Molecular recognition of the chaperone Tir by a helical minibinder

A phenylalanine on a β-strand was the landmark of the binding site on the target, the molecular chaperone Tir from Spirochaetota. Around it lay valines and an isoleucine, a strand bearing an arginine and a lysine, and an acidic loop.

Target sequence: MNVERIERYLLALAVTYEKVSEDVWIINDPDKGLNQIVLFVDESLLTVRTKVMNYPVTDDKKSLRLFRELLQLNRDLVHGAYAIEDDYIILMDTLELETMDREELQASLDAIGLGLAEHYDRLKQFLPGHEQEA

Starting binder, 70 residues: MSEEVKRRLAEMLGVSENELLARIVLAVADGSLEEYERFVRAKAREKGVSEEEIDEYIEAIEEIAREIRR

Here is the predicted structure of the unmutated complex.
């Protein structure tokens, strides 16, 4: 069963996680740089995602600079991508359940954790209190 | 809480029930549940959902949040 296989992989990777439901997990493993990453099954896919920031669009010029930055940072990611979801910026990856192995799940988690750690200084300038709105 | 209310909420948001749960789990974990509830109210109002049904949606979110926090 794919769900049992996902849990086997998480245990083998020794990440700290909680099972929320049959098909949903949350990872919090700060020693590995994995903070509040949620995994869920949707049909044939496992989605790996985390929230980067709340960013309701109120300033077109600032938002354009941020969105350009996110597209540029997407080129740096080995796996996954930054995305807009309503008023949030998220970082997410999707894996095909039938072909996924432990190493692919590890690579996805590592890319998300490393991406956030390496990109934070560039992205924090878009948070309130770091750059004044004109 | 009724699985029917959760299903209707997921349908209104255009997501699967698993994605809905994932969104609520994250909102609980990072302390943004009230912000998420404001988003749900606004989205539902845009779609013309009655205030009574919106209240049902918010109560379903709160019940899920209580289970996560227990």

All structures and binding effects described here were computed, and would need experiments to confirm them.

The binder initially laid its second helix across the target's strands. Its Asn18, Glu19 and Ala22 met the landmark, target Phe40, while its Leu21 and Val25 covered target Val20, Val24 and Ile26. Binder Leu26 rested against target Gln36, Val38 and Thr50, and binder Arg23 formed salt bridges with target Glu85 and Asp86. Each mutant was built on, and compared with, the best design up to that point, called the current lead.

1. According to the prediction, the Glu35Asn mutant bound about as well as the starting design, which remained the lead. On the binder's third helix, Glu35 had hydrogen-bonded to target Asn54 and Tyr88. The shorter asparagine hardly reached either, suggesting that those bonds contributed little net stability.

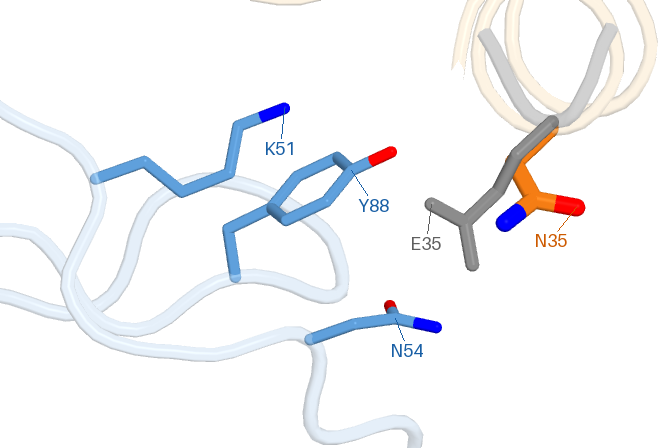
Glu35Asn, with the old side chain in gray, the new one in orange, and target Lys51, Asn54 and Tyr88 in blue. Each close-up shows one of several predicted models, with close polar atoms joined by dashes; the description keeps to bonds found in a majority of the models.

2. The Asn18Tyr, Glu19Val and Leu26Thr mutant looked like a step backward in the model. On the second helix, Tyr18 exchanged the asparagine's contacts with target Val24, Phe40 and the Val41 backbone for target Thr47. Val19 lost the salt bridge to target Arg49, and the small Thr26 only grazed the strands that leucine had covered. The whole binder shifted, and no single mutation could be blamed.

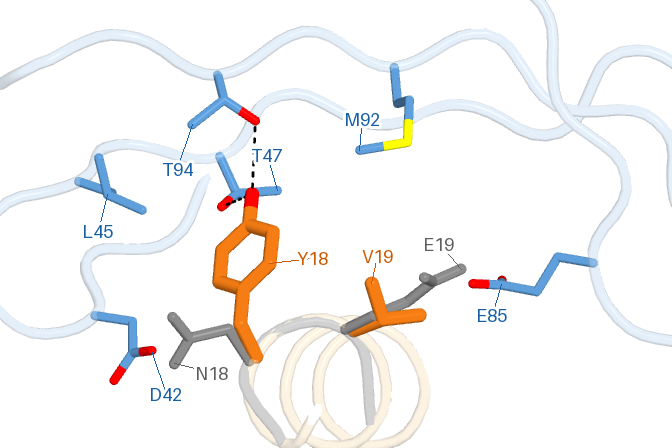
Asn18Tyr and Glu19Val near target Asp42, Thr47 and Glu85, with the old binder superimposed on the new pose.

3. The Leu26Gln mutant was one to keep: it was predicted to bind far better and became the current lead. Like leucine, glutamine lay against target Val38 and Thr50, but its amide also hydrogen-bonded to target Arg49 and to the backbone of target Gln36 and Lys51. Satisfying these polar groups, which a hydrocarbon cannot do, probably explained the gain. Elsewhere, binder Ser16 gained a hydrogen bond to target Asp42, and binder Glu19 lost its salt bridge to target Arg49.

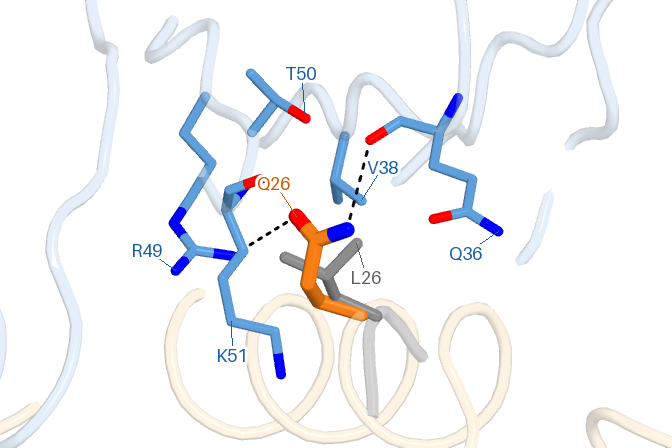
Leu26Gln among target Gln36, Val38, Arg49, Thr50 and Lys51.

4. Under Glu19Phe, Gln26Asp and Ala29His, predicted binding was worse. Phe19 lay against target Phe40 and Glu85, and His29 preserved contact with target Gln36. Asp26 paired with target Arg49 but gave up glutamine's bonds to the target backbone, while binder Arg23 lost its salt bridges to target Glu85 and Asp86. These losses may have outweighed the removal of a repulsive charge at position 19.

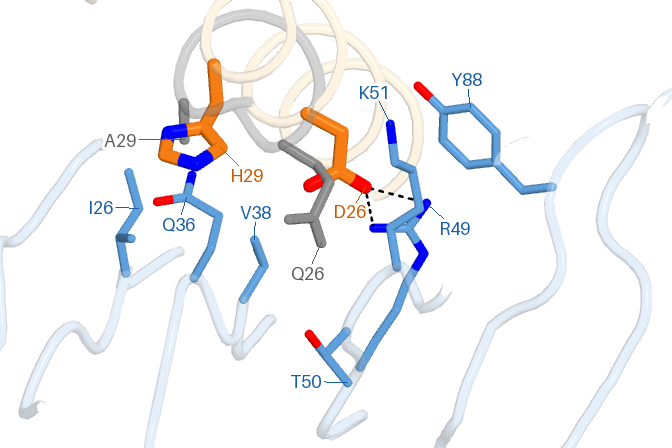
Gln26Asp and Ala29His with target Gln36, Arg49, Lys51 and Tyr88.

5. By the prediction, the Glu35Gln mutant bound much like the current lead, which was retained. Glutamine made the same hydrogen bonds to target Asn54 and Tyr88 as glutamate had. The negative charge at this position therefore appeared dispensable.

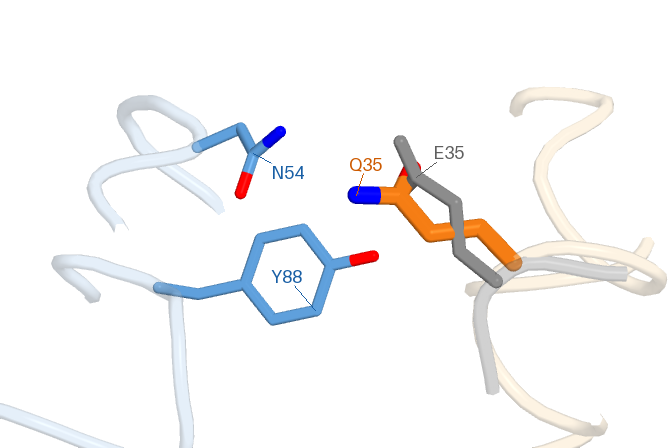
Glu35Gln beside target Asn54 and Tyr88.

6. The Asn18Arg, Glu19Lys and Phe39Arg mutant looked, in the computation, like a large step backward. Arg18 formed a salt bridge with target Asp23, and Arg39, on the third helix, formed another with target Asp87. However, the bond from binder Asn18 to the backbone of target Val41 disappeared, and Lys19 left target Phe40 without finding a lasting partner. Complementary charge was apparently a poor substitute for close fit.

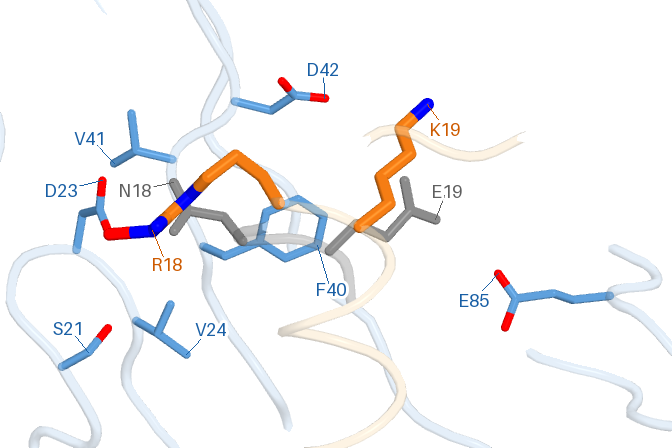
Asn18Arg and Glu19Lys near target Asp23, Phe40, Val41 and Asp42.

7. The Leu13Arg mutant brought no clear gain or loss in predicted binding and was set aside. Leu13, on the first helix, had made no stable contact with the target, whereas arginine reached target Asp86 in a salt bridge. Binder Phe39 also came against target Asp87, but binder Gln26 lost its hydrogen bond to target Arg49, perhaps offsetting the additions.

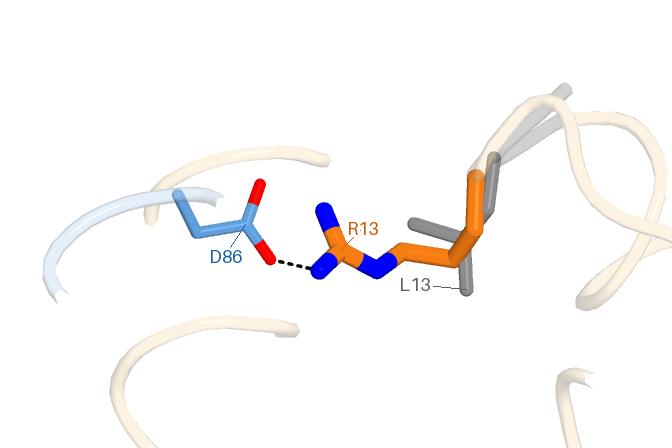
Leu13Arg and target Asp86.

8. With Lys6Ala, Leu13Arg and Glu35Gln together, computed binding was better, and this mutant became the current lead. Position 6, on the first helix, had no persistent target contact before or after. Arg13 again paired with target Asp86, while Gln35 now only brushed target Asn54. Leu13Arg and Glu35Gln had each been neutral alone and Lys6Ala was never tested separately, so the gain could have come from the alanine or from the combination.

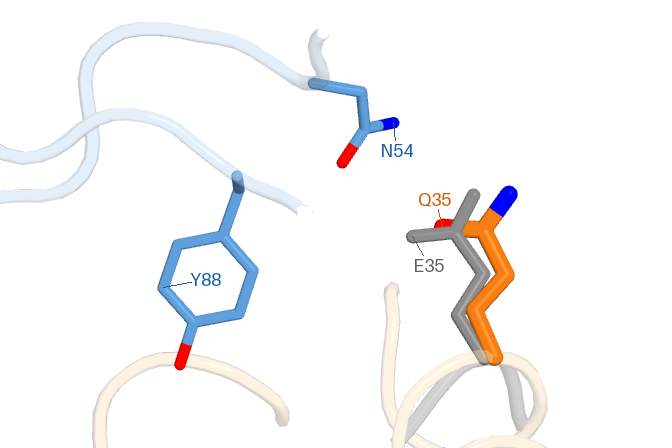
Glu35Gln in the triple mutant, with target Asn54 and Tyr88.

9. According to the prediction, the Arg23Gln, Gln26Arg and Phe39Tyr mutant bound far worse than the current lead. Gln23 replaced the salt bridges to target Glu85 and Asp86 with a hydrogen bond to Glu85. Arg26 lost the bond to the backbone of target Lys51 and placed a positive charge against that lysine. Tyr39 kept phenylalanine's contacts, making the two second-helix mutations the likelier causes.

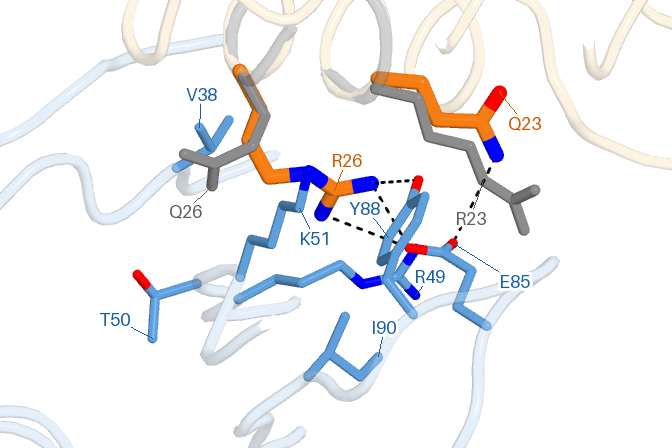
Gln26Arg and Arg23Gln with target Arg49, Lys51, Glu85 and Tyr88.

10. The Gln26Met mutant looked like a setback for modelled affinity. Methionine settled against target Arg49, Thr50 and Lys51, but lacked glutamine's hydrogen bond to the Lys51 backbone. Because the two side chains are similar in size, the comparison suggested that this spot rewarded the amide beyond the mere filling of space.

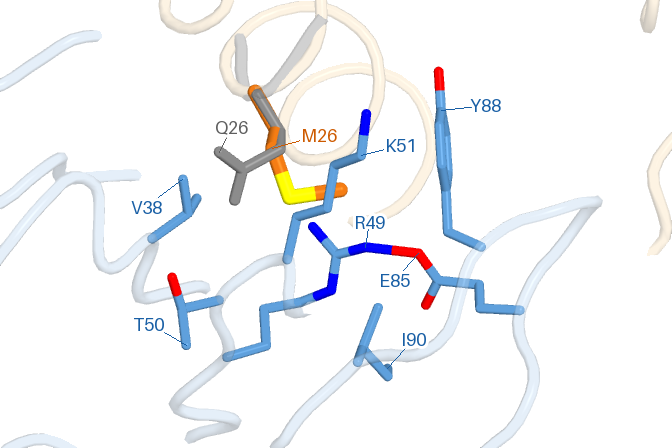
Gln26Met among target Val38, Arg49, Thr50 and Lys51.

11. The Tyr36Met mutant was a keeper, predicted to bind better, and became the current lead. On the third helix, tyrosine had only skimmed target Asp86, and methionine had no regular target partner, so direct contacts did not explain the result. Binder Val25 gained packing with target Val38, while binder Gln35 hydrogen-bonded to target Lys51 and lay against target Asp87. The mutation may have let the helices seat differently.

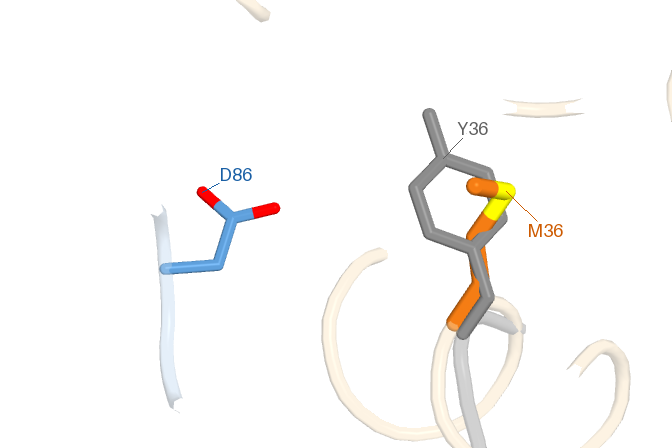
Tyr36Met near target Asp86.

12. Under Arg13Tyr, binding was expected to be worse. Tyrosine still reached target Asp86, but through a hydrogen bond in place of a salt bridge, and binder Val25 lost contact with target Val38. A positive charge seemed to suit the acidic loop in this background, although arginine alone had earlier done no better than leucine.

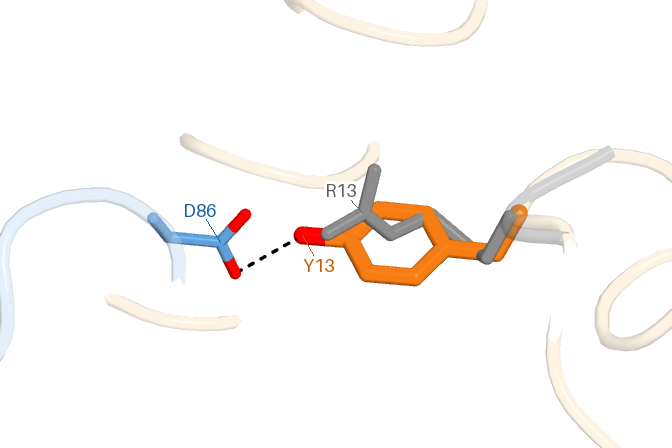
Arg13Tyr beside target Asp86.

13. The prediction had the Arg23Trp mutant binding far worse than the current lead. Arginine had lain along target Glu85 and paired with both it and target Asp86, whereas tryptophan made only glancing contact with target Arg49 and Glu85. Binder Gln26 also lost its bond to the backbone of target Lys51. This single mutation pointed to Arg23 as an electrostatic anchor that a bulky, neutral ring could not replace.

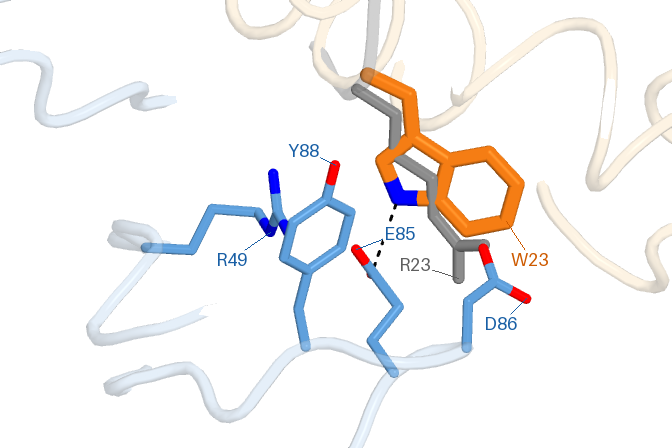
Arg23Trp with target Arg49, Glu85, Asp86 and Tyr88.

14. The Ala22Phe mutant looked like a severe loss in predicted affinity. Alanine had sat directly against target Phe40, and the new ring touched target Val38 and Arg49 as well. Yet binder Val25 lost contact with target Val38, and binder Gln26 and Gln35 lost their hydrogen bonds to target Lys51. The added bulk probably acted as a wedge, displacing neighbouring side chains from their partners.

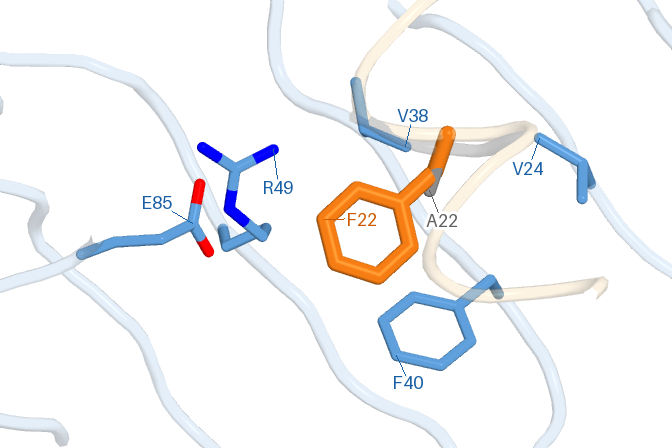
Ala22Phe against target Val38, Phe40 and Arg49.

15. The Glu19Asp, Leu21Ile and Val25Ile mutant was one to drop, with weaker computed binding. Asp19 stayed against target Phe40, but Ile21 lost target Val20, and Ile25 lost target Ile26 and Val38. Binder Gln26 also gave up its bond to the backbone of target Gln36. Although each mutation was conservative, together they seemed to spoil the fit to the hydrophobic patch.

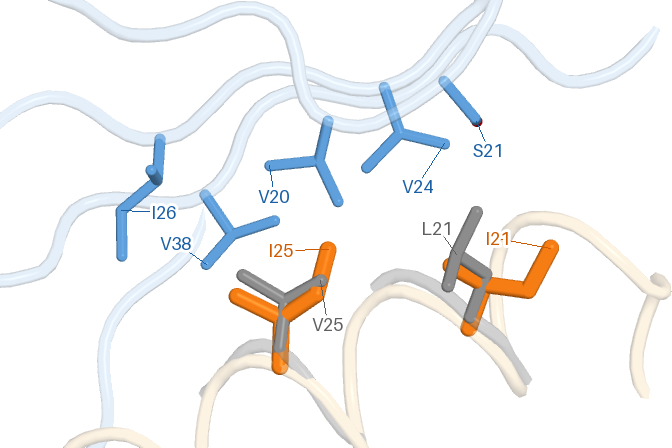
Val25Ile and Leu21Ile over target Val20, Val24, Ile26 and Val38.

16. With Leu21Gln, modelled binding was worse. Leucine had covered target Val20 and Val24, and glutamine exchanged that packing for a hydrogen bond to target Ser21. The same substitution had helped at binder position 26, where backbone partners were available and packing survived. Here the new bond probably failed to repay the lost hydrophobic contact.

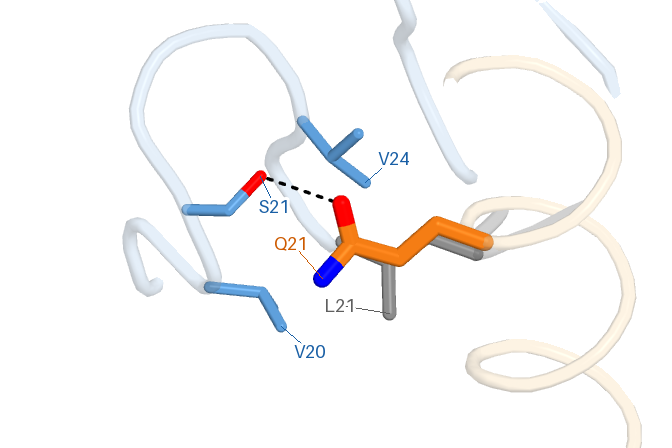
Leu21Gln with target Val20, Ser21 and Val24.

17. According to the prediction, the Ala29Pro, Asp30Tyr and Phe39Tyr mutant bound far worse than the current lead. Pro29 still touched target Gln36, but the hydrogen bond from the binder backbone was gone, and proline may have distorted the end of the second helix. Tyr30 made fuller contact with target Gln36 and Lys51 than aspartate had, while Tyr39 lost target Asp87. Their individual effects could not be separated.

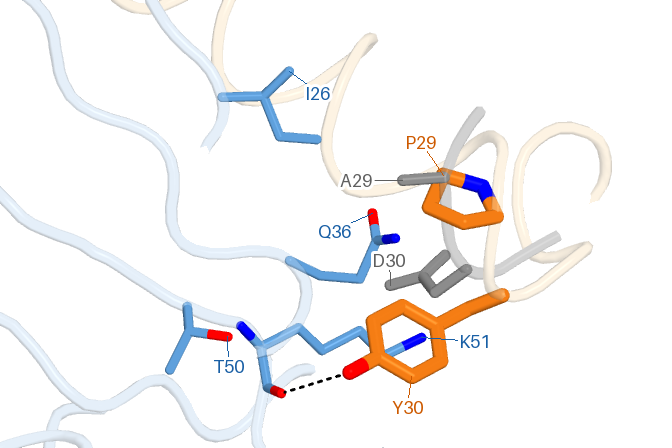
Asp30Tyr and Ala29Pro near target Ile26, Gln36, Thr50 and Lys51.

The best design overall was mutant 11, carrying Lys6Ala, Leu13Arg, Leu26Gln, Glu35Gln and Tyr36Met. It was predicted to bind far better than the starting design, and its interface was modelled with confidence.

Final sequence: MSEEVARRLAEMRGVSENELLARIVQAVADGSLEQMERFVRAKAREKGVSEEEIDEYIEAIEEIAREIRR

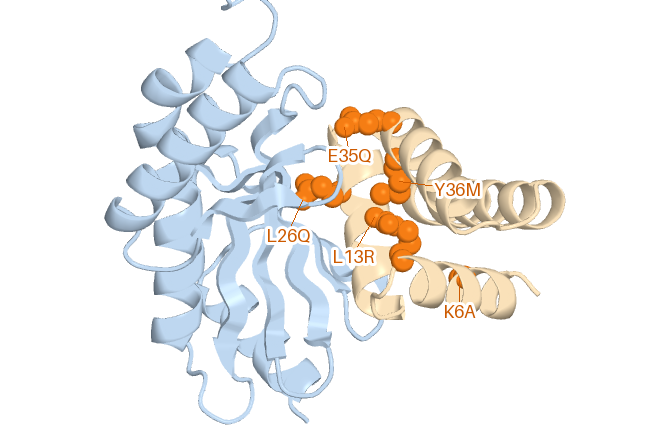
The final complex, with the target in pale blue, the binder in pale orange and the side chains that differ from the start as orange spheres.

The predictions favored an interface carried by the binder's second helix. The clearest preferences were glutamine at position 26, bonding to the backbone of target Gln36 and Lys51; arginine at 23, pairing with target Glu85 and Asp86; and a small residue at 22, against target Phe40. Binder Leu21 and Val25 suited the hydrophobic patch. Binder Asn18 and Ala29 supplied hydrogen bonds at either end of the helix, although they, like Val25, were changed only in combinations. Around this core, the models favored Met36, and Arg13 facing the acidic loop when accompanied by Ala6 and Gln35.

The predictions argued against aromatic bulk at binder positions 22 and 23, tyrosine at 13, glutamine at 21 and every tested replacement for Gln26. Proline at 29 and added positive charge at 18, 19 and 39 were also suspect, on the weaker evidence of multiple mutants. New contacts were generally disfavored when they came at the expense of backbone hydrogen bonds or close hydrophobic packing.